# Substitutions in a nanobody against a Tenebrionidae PPPDE domain-containing protein

The surface covered by this nanobody (VHH) consisted of two helical stretches and their neighbouring loops on a PPPDE domain-containing protein from Tenebrionidae. The helices presented leucines, a methionine and a phenylalanine among charged residues, while the loops exposed polar side chains and backbone groups. All structures and effects on binding described here were computed, and none was measured in an experiment.

Target sequence, possibly one domain of the protein: MCANSVEIYIYDLHQDSNCWCKDEFLQILTPDDDILHSSVVVHGSEYSYGEGGVEQHKPKLRPQYVTDLDFEEAVSRIKLVGETPLTKMEVELLVKKMKNDANWLACKFNPVEHNCHHFADFFVKLLCGKGTALPAEIYNFNRKLLECREWWICEFYQND

Starting nanobody: DVQLQESGGGSVQAGGSLTLSCTASGLFFWLPDMGWYRQAPGKERELIATITLFGSINYKDSVQGRFIITRDNTGDNTKSTVTLQMNRLKPEDTAVYYCNTEDIITGEQTWGQGTRVTVSS

The two are predicted to dock like this:
Amino acid sequence: MCANSVEIYIYDLHQDSNCWCKDEFLQILTPDDDILHSSVVVHGSEYSYGEGGVEQHKPKLRPQYVTDLDFEEAVSRIKLVGETPLTKMEVELLVKKMKNDANWLACKFNPVEHNCHHFADFFVKLLCGKGTALPAEIYNFNRKLLECREWWICEFYQND
Amino acid sequence: DVQLQESGGGSVQAGGSLTLSCTASGLFFWLPDMGWYRQAPGKERELIATITLFGSINYKDSVQGRFIITRDNTGDNTKSTVTLQMNRLKPEDTAVYYCNTEDIITGEQTWGQGTRVTVSS
Repeated sequence: MCANSVEIYIYDLHQDSNCWCKDEFLQILTPDDDILHSSVVVHGSEYSYGEGGVEQHKPKLRPQYVTDLDFEEAVSRIKLVGETPLTKMEVELLVKKMKNDANWLACKFNPVEHNCHHFADFFVKLLCGKGTALPAEIYNFNRKLLECREWWICEFYQND
Repeated sequence: DVQLQESGGGSVQAGGSLTLSCTASGLFFWLPDMGWYRQAPGKERELIATITLFGSINYKDSVQGRFIITRDNTGDNTKSTVTLQMNRLKPEDTAVYYCNTEDIITGEQTWGQGTRVTVSS
């Protein structure tokens, strides 16, 4: 694994998941729907966007290293999306600035329009270049959220 | 080297609209913070609108609600374009308008050549 590699960690969320974003997505979707969370791993740190805004922590265990002795939640799948020319220090400086930017404050989180997947998309493009894309399943999930929200709006506002 | 190409200035009657455009090119990898300043004759250059790399927008109070800054970062990381839609223009908006970039890491700034805007009474 190269130090400059940028990876997407994808989590299949289910009823027992501890991810805060699950509850946000279930305001739009149902437990029968596939529910995803995503984060970005670069220079040995995992970055995500959720309840506390932009967050950094030690990367979760990769699936091939999970054993019965590991009780930490493991990522469901990992996709390499590119490499970054940025050093660890440069990435940490960018994240520090992003945490204080009004657009990425915790209060700006929106499960349909400004969620963890929108952060991951923005961040990989920042790290690897504008042509860098997330795995298609993530874009498909965000599209499903938008379509379901639009259905609710039409149904909700048709009372007159 | 960062280079700025500005366009869109000119003369308009009070109440009219103009759109300024600025394309930054020669960007290394970093997309800069970008903004618009203006300078009226005999006045100091003043910041009127900014948009950060991360999408945050700030306006000077005197243009809030009348001016709209937008940013297009499509394509590769070597170019970024901002536009300033100026509505309900007043004679006091008459100035030379300068596009500005600021490197988010180094703080280094680059300035456009200036675009003249004249608003007639």

Numbering is sequential along each chain and follows no antibody scheme. Residues belong to the nanobody unless marked as the target's.

At the start, CDR1 lay against target residues including Leu86 and Leu94, CDR2 met the target loop around Asp101, and CDR3 rested on target Leu93, Leu94 and Lys97. A framework loop hydrogen-bonded to target Lys130. Each mutant was made from and compared with the working design, meaning the best design up to that point.

## Threonine 52 to asparagine, serine 56 to asparagine

This CDR2 mutant scored far below the starting design. Both original residues had hydrogen-bonded to target Asp101, and Ser56 also to the backbone of target Ala102 and Asn103. The longer amides may not have matched the geometry of two short hydroxyl side chains, but the mutant could not be placed reliably on the target.

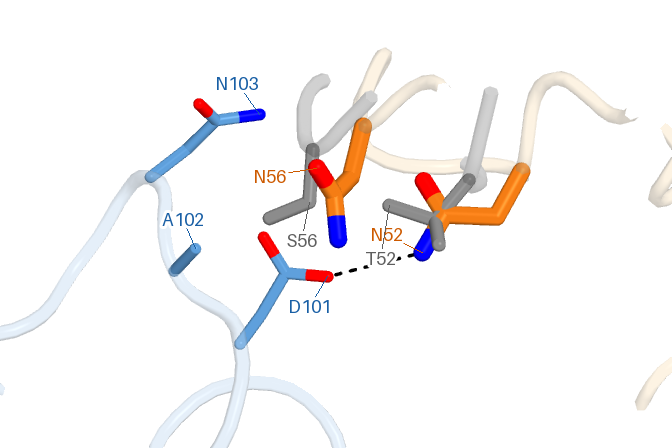
The Asn52 and Asn56 substitutions near target Asp101, Ala102 and Asn103, with old side chains gray, new ones orange and target residues blue. Here and below, any dashes link polar atoms that lie close in one sampled model; the discussion ignores those that don't recur across predictions.

## Glycine 55 to tyrosine, serine 56 to histidine

The pair was predicted to be strongly deleterious. Gly55 had only grazed target Asn103, beside the hydrogen bonds of Ser56. No dependable bound structure emerged, so crowding of this CDR2 turn by two rings remained an inference.

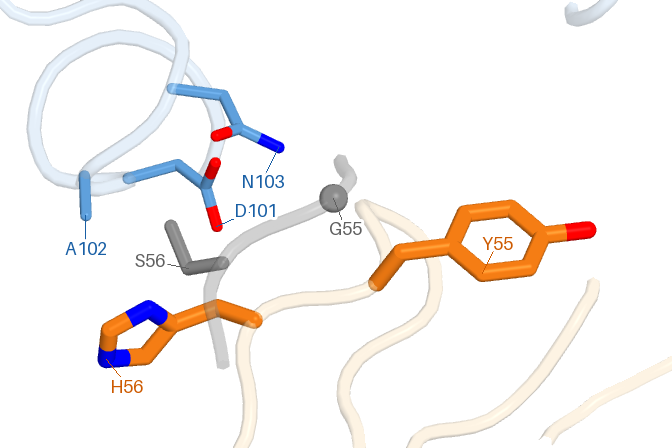
The Tyr55 and His56 substitutions beside target Asp101, Ala102 and Asn103.

## Threonine 52 to leucine, glycine 55 to serine

These substitutions scored far below the working design. Leucine had no hydroxyl to replace the bond from Thr52 to target Asp101, and serine may have restricted a turn that glycine allowed near target Asn103. The modelled complex was too uncertain to check either idea.

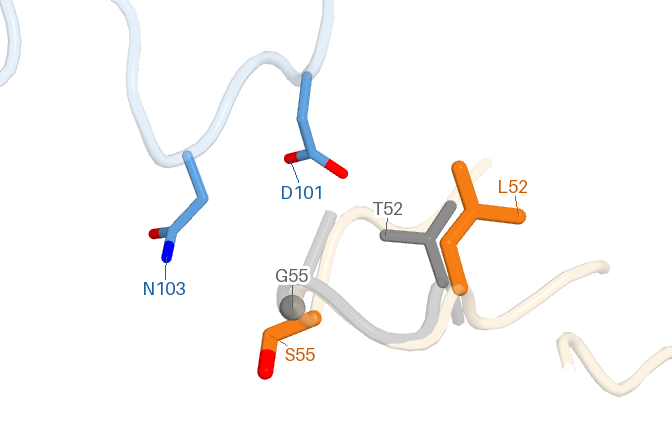
The Leu52 and Ser55 substitutions with target Asp101 and Asn103.

## Phenylalanine 29 to tyrosine, isoleucine 104 to tryptophan

The combination was predicted to be neutral and was not kept. In CDR1, Phe29 had lain against target Pro85, Leu127, Cys128 and Gly129, whereas Tyr29 merely brushed target Leu126. In CDR3, the larger Trp104 added target Leu93 to the existing contacts with Leu94 and Lys97. Losses in one loop may have offset gains in the other.

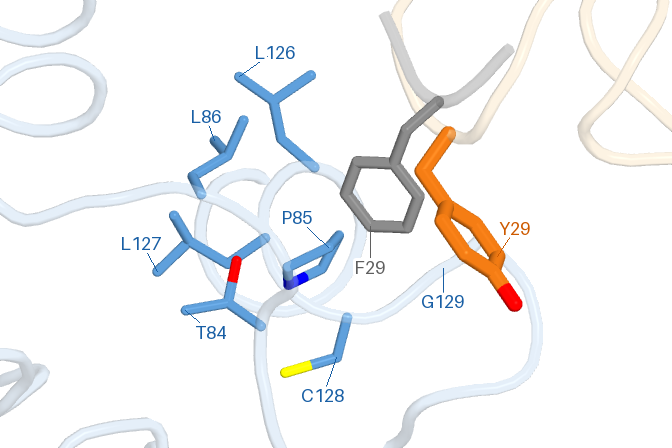
The Tyr29 substitution among target Pro85, Leu126, Leu127, Cys128 and Gly129.

## Aspartate 33 to threonine, leucine 53 to glycine

This mutant scored about level with the working design, which stayed unchanged. Position 33 in CDR1 made no lasting contact with either side chain. Gly53 gave up the packing of leucine against target Leu126 and only skimmed target Phe122, suggesting that a large side chain was dispensable at this CDR2 position.

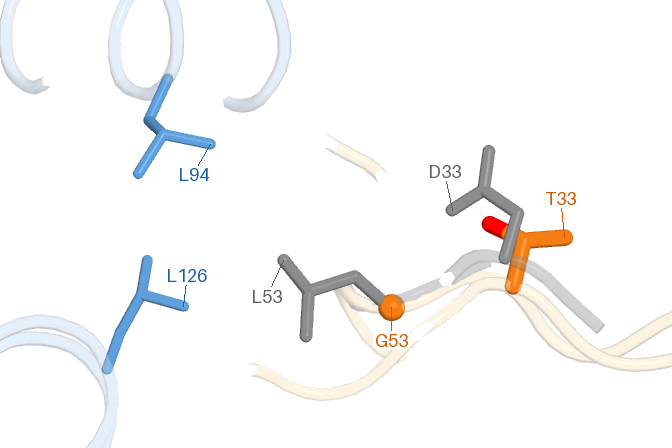
The Thr33 and Gly53 substitutions with target Leu94 and Leu126.

## Tryptophan 30 to glycine, serine 56 to asparagine

The predicted effect was strongly deleterious. Glycine removed the CDR1 ring that had covered target Leu86 and Leu94, while asparagine replaced the serine bonded to the target's Asp101 loop. The new contacts could not be assigned with confidence, and either change might have been responsible.

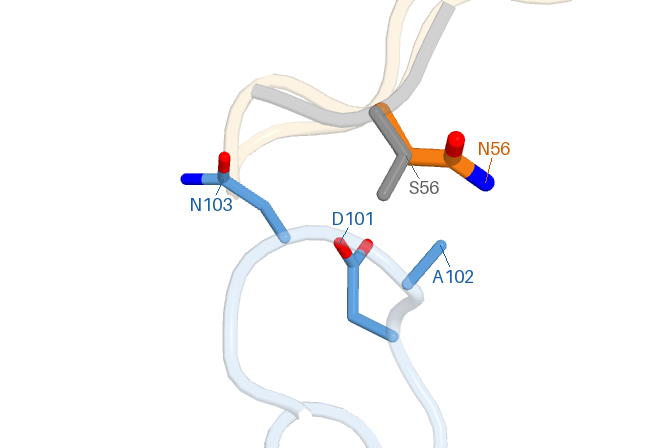
The Asn56 substitution next to target Asp101, Ala102 and Asn103.

## Phenylalanine 54 to aspartate, serine 56 to asparagine

This pair scored far below the working design. Phe54 of CDR2 had nestled among target Lys97, Met98, Asp101 and Phe122. Aspartate would have brought a negative charge into a partly hydrophobic site beside another carboxylate. That plausibly added to the cost of losing Ser56, although no trustworthy binding arrangement was found.

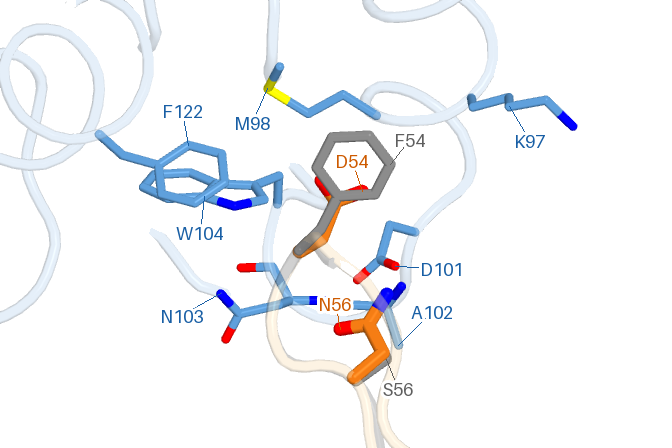
The Asp54 and Asn56 substitutions, laid onto the earlier design's pose, with target Lys97, Met98, Asp101 and Phe122.

## Phenylalanine 54 to lysine, serine 56 to leucine

The mutant was predicted to be highly deleterious. Lysine put a flexible, charged chain where a ring had met target Met98 and Phe122, and leucine lacked the hydroxyl that suited the target's Asp101 loop. With the nanobody's placement uncertain, these explanations rested on chemistry alone.

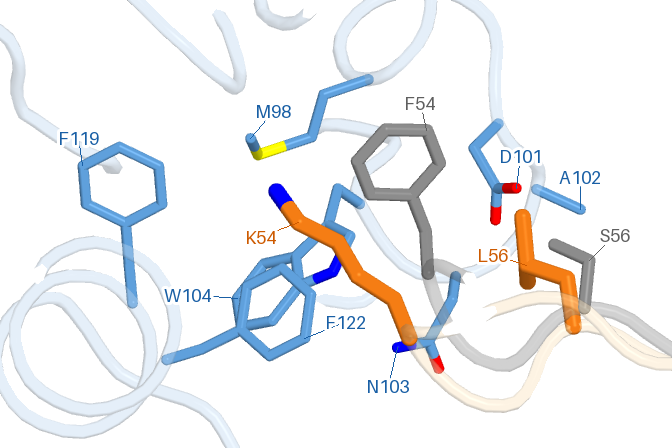
The Lys54 and Leu56 substitutions, superimposed on the earlier design's pose, with target Met98, Asp101, Asn103 and Phe122.

## Isoleucine 104 to valine, isoleucine 105 to leucine

These CDR3 substitutions were predicted to be beneficial, and both entered the working design. Val104 kept target Lys97 but let go of target Leu94, which Phe54 now reached. Leu105 retained target Leu93 and Leu94 and added Glu90. Shortening one side chain and moving the branch point of the other may have fitted the loop more closely to the helix while keeping it hydrophobic.

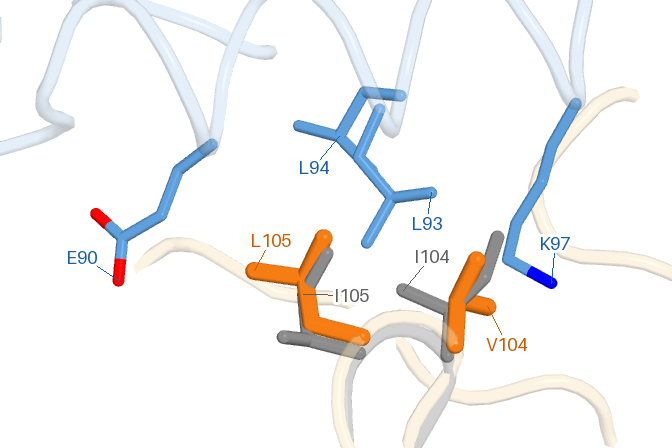
The Val104 and Leu105 substitutions along target Glu90, Leu93, Leu94 and Lys97.

## Phenylalanine 28 to arginine, leucine 53 to alanine

This mutant scored above the working design and replaced it. Phe28 in CDR1 had made no steady contact, and Arg28 came just within reach of the oppositely charged target Glu90. Ala53 gave up target Leu126 and lightly touched target Phe122.

CDR1 contacts shifted as well. Trp30 exchanged target Leu86 for Leu126, Leu31 gained target Phe122, and Phe29 traded target Cys128 and Gly129 for Leu86. The smaller residue at 53 may have made room for CDR1 on this hydrophobic patch, but neither substitution was tested alone.

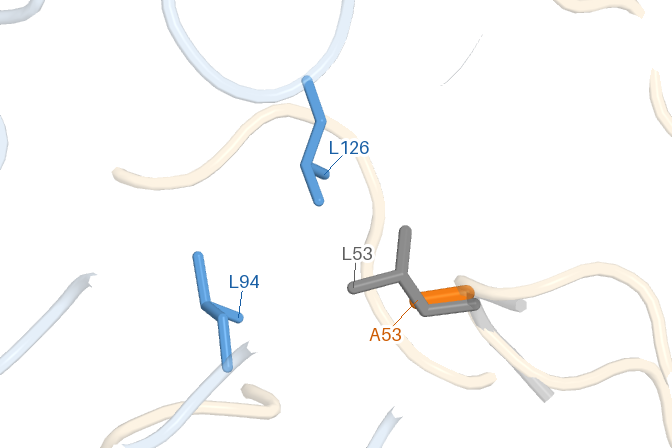
The Ala53 substitution with target Leu94 and Leu126.

## Threonine 52 to histidine, phenylalanine 54 to tryptophan

The pair scored far below the updated working design. His52 lost the hydrogen bond to target Asp101. Trp54 formed its own bond to that residue and reached target Leu126, but lost target Lys97 and a backbone bond to target Trp104. Ser56 also released the backbone of target Ala102 and Asn103, suggesting that the added bulk displaced CDR2.

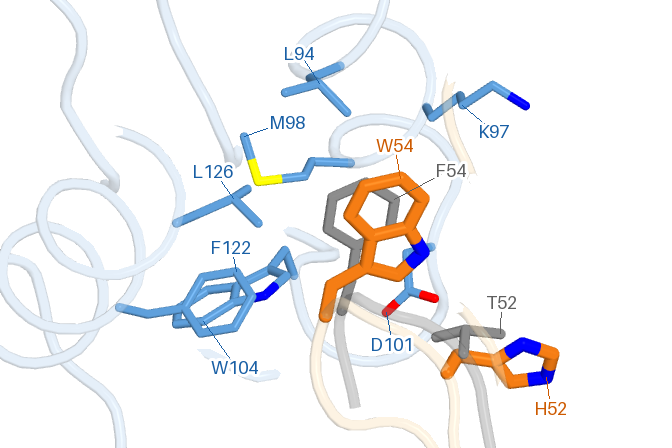
The His52 and Trp54 substitutions among target Lys97, Met98, Asp101, Trp104 and Phe122.

## Glycine 55 to valine, valine 104 to tryptophan

Together these were predicted to be strongly deleterious. Val55 brushed target Phe122 where glycine had brushed Asn103, and Trp104 met target Leu94 and Lys97, as valine by then did. Asp33 gained a salt bridge to target Lys97, but backbone bonds from Phe54 to target Trp104 and from Asp76 to target Lys130 disappeared, and Leu105 left target Leu94. Since Trp104 had appeared in a neutral mutant, strain at position 55 seemed the likelier cause.

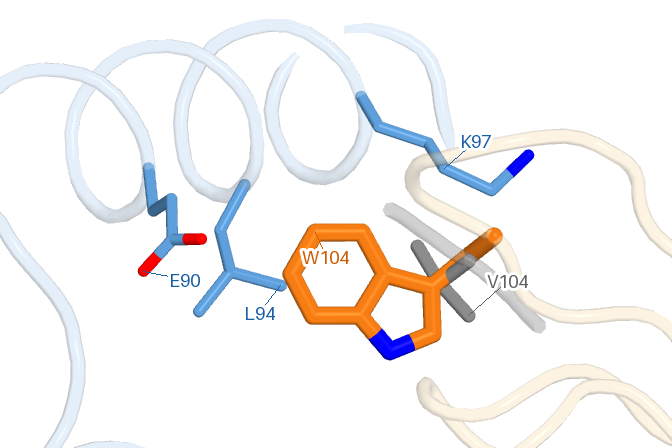
The Trp104 substitution beside target Glu90, Leu94 and Lys97.

## Phenylalanine 54 to arginine, glycine 55 to histidine

This mutant scored far below the working design. Phe54 had been surrounded by target Leu94, Lys97, Met98, Asp101 and Phe122. Burying an arginine there was probably costly, and histidine may have crowded the turn near target Asn103, though no reliable complex was available to show it.

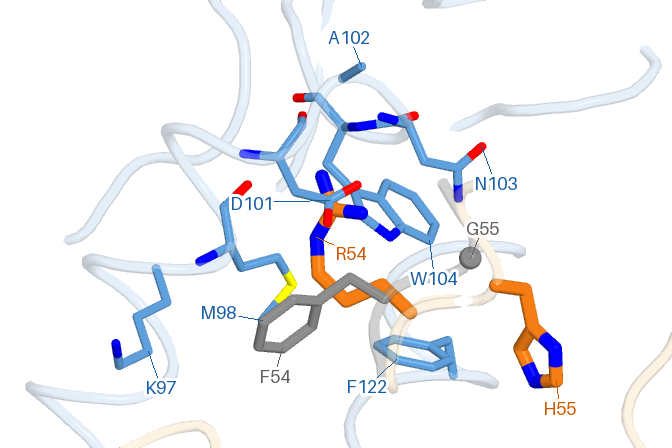
The Arg54 and His55 substitutions, overlaid on the earlier design's pose, with target Met98, Asp101, Asn103 and Phe122.

## Leucine 31 to isoleucine, leucine 105 to valine

These substitutions were predicted to be deleterious. Leu31 had packed against target Phe122 and Leu126, which Ile31 only grazed. Val105 held target Leu93 but lost Glu90 and Leu94, and Trp30 came away from target Leu126. Both new side chains branched closer to the backbone and apparently lacked the reach of leucine.

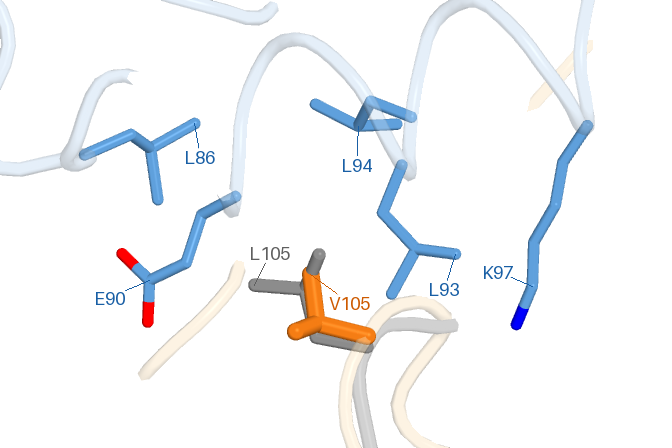
The Val105 substitution facing target Glu90, Leu93 and Leu94.

## Threonine 52 to lysine, phenylalanine 54 to tyrosine

The combination scored far below the working design. Despite its complementary charge, Lys52 scarcely met target Asp101, to which threonine had hydrogen-bonded. Tyr54 kept the contacts of phenylalanine, adding target Leu126 and a bond to the backbone of target Leu94. However, Ser56 lost its bonds to target Ala102 and Asn103, and Val104 left target Lys97. The disturbed polar network may have outweighed the ring's gains.

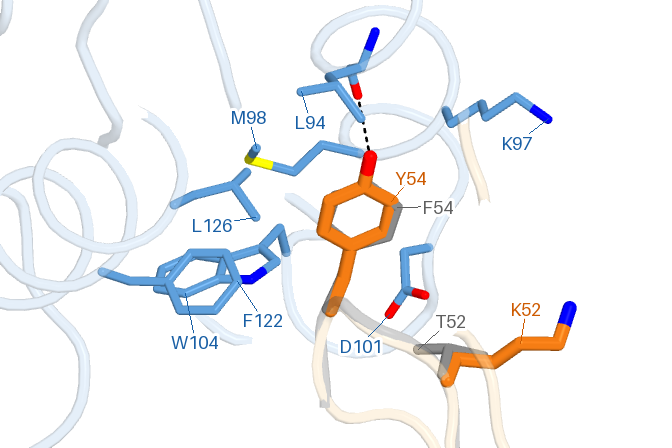
The Lys52 and Tyr54 substitutions with target Leu94, Met98, Asp101, Phe122 and Leu126.

## Phenylalanine 54 to valine, leucine 105 to isoleucine

This mutant was predicted to be highly deleterious. Val54 still touched target Met98, Asp101 and Phe122, but lost target Leu94 and Lys97 and the backbone bonds to target Asn103 and Trp104. Ile105 retained only target Glu90. Leu31 also lost target Phe122, and Ser56 its bond to target Asn103, so all three CDRs gave up contacts.

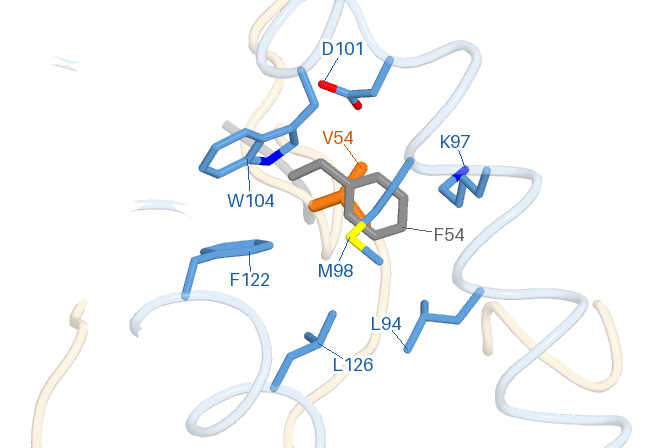
The Val54 substitution among target Leu94, Lys97, Met98, Asp101 and Phe122.

## Leucine 31 to lysine, serine 56 to tyrosine

The pair scored far below the working design. Lys31 made no stable contact where leucine had covered target Phe122 and Leu126, a patch ill suited to a charge. Tyr56 leaned on target Ala102 without any of the hydrogen bonds of serine, probably because its hydroxyl sat too far from the backbone.

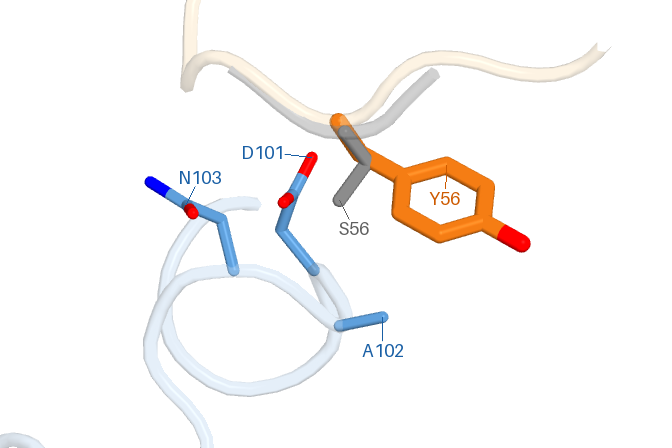
The Tyr56 substitution near target Asp101, Ala102 and Asn103.

## Phenylalanine 54 to glycine, valine 104 to threonine

These substitutions were predicted to be deleterious. Gly54 lost all the packing of the ring but preserved the backbone bonds to target Asn103 and Trp104. Thr104 met target Leu94 and Lys97 as valine had, Asp33 gained a salt bridge to target Lys97, and Leu105 lost target Leu93. The surviving hydrogen bonds of CDR2 might explain why the drop was smaller than in the other position 54 mutants.

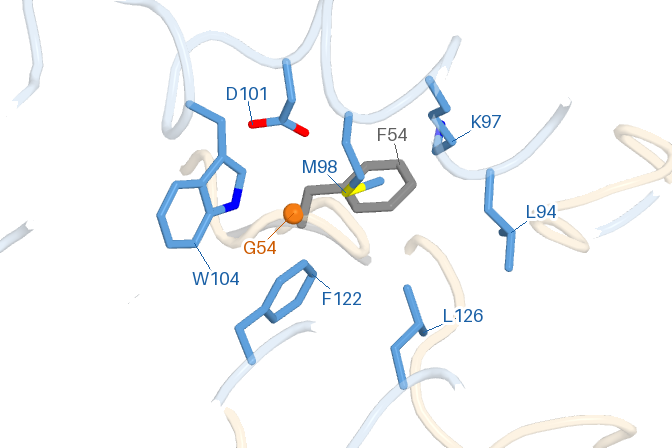
The Gly54 substitution with target Leu94, Met98, Asp101, Trp104 and Phe122.

## The final design

The best design overall carried phenylalanine 28 to arginine, leucine 53 to alanine, isoleucine 104 to valine and isoleucine 105 to leucine. It scored far above the start, and its interface was predicted with confidence.

Final nanobody: DVQLQESGGGSVQAGGSLTLSCTASGLRFWLPDMGWYRQAPGKERELIATITAFGSINYKDSVQGRFIITRDNTGDNTKSTVTLQMNRLKPEDTAVYYCNTEDVLTGEQTWGQGTRVTVSS

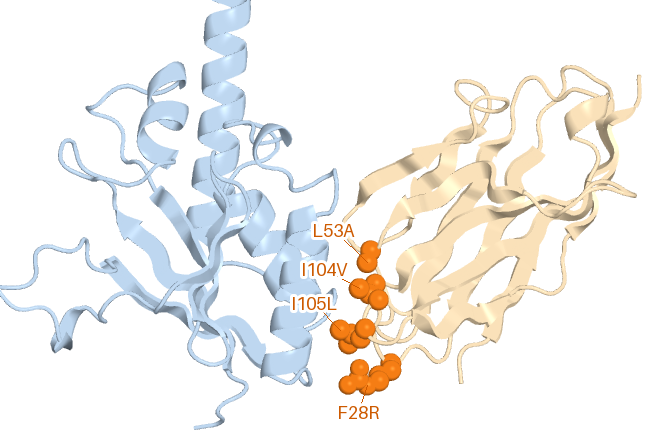
The whole final complex, with the target pale blue, the nanobody pale orange and side chains that differ from the start as orange spheres.

## What the predictions favored

The predictions favored a CDR2 that combined packing with closely fitted hydrogen bonds. Phe54 sat among target Leu94, Lys97, Met98, Asp101 and Phe122, with its backbone bonded to target Asn103 and Trp104. Around it, the preferred residues were glycine at 55 and the small hydroxyl-bearing Thr52 and Ser56, both bonded to target Asp101. Every mutant altering one of these four positions scored lower, although each carried two substitutions.

Elsewhere, the favored contacts were largely hydrophobic: leucine at 31 against target Phe122 and Leu126, flanked by aromatic Phe29 and Trp30, and valine at 104 with leucine at 105 along the target helix from Glu90 to Lys97. A small residue at 53 was favored in combination with arginine at 28. The framework loop held target Lys130 mainly through backbone hydrogen bonds and was never varied.

The predictions argued against extra bulk at 52, 55 or 56, against charge or a change of size at 54, and against replacing the leucines at 31 and 105. Added contacts elsewhere did not rescue any mutant that lost CDR2 hydrogen bonds to the target loop from Asp101 to Trp104.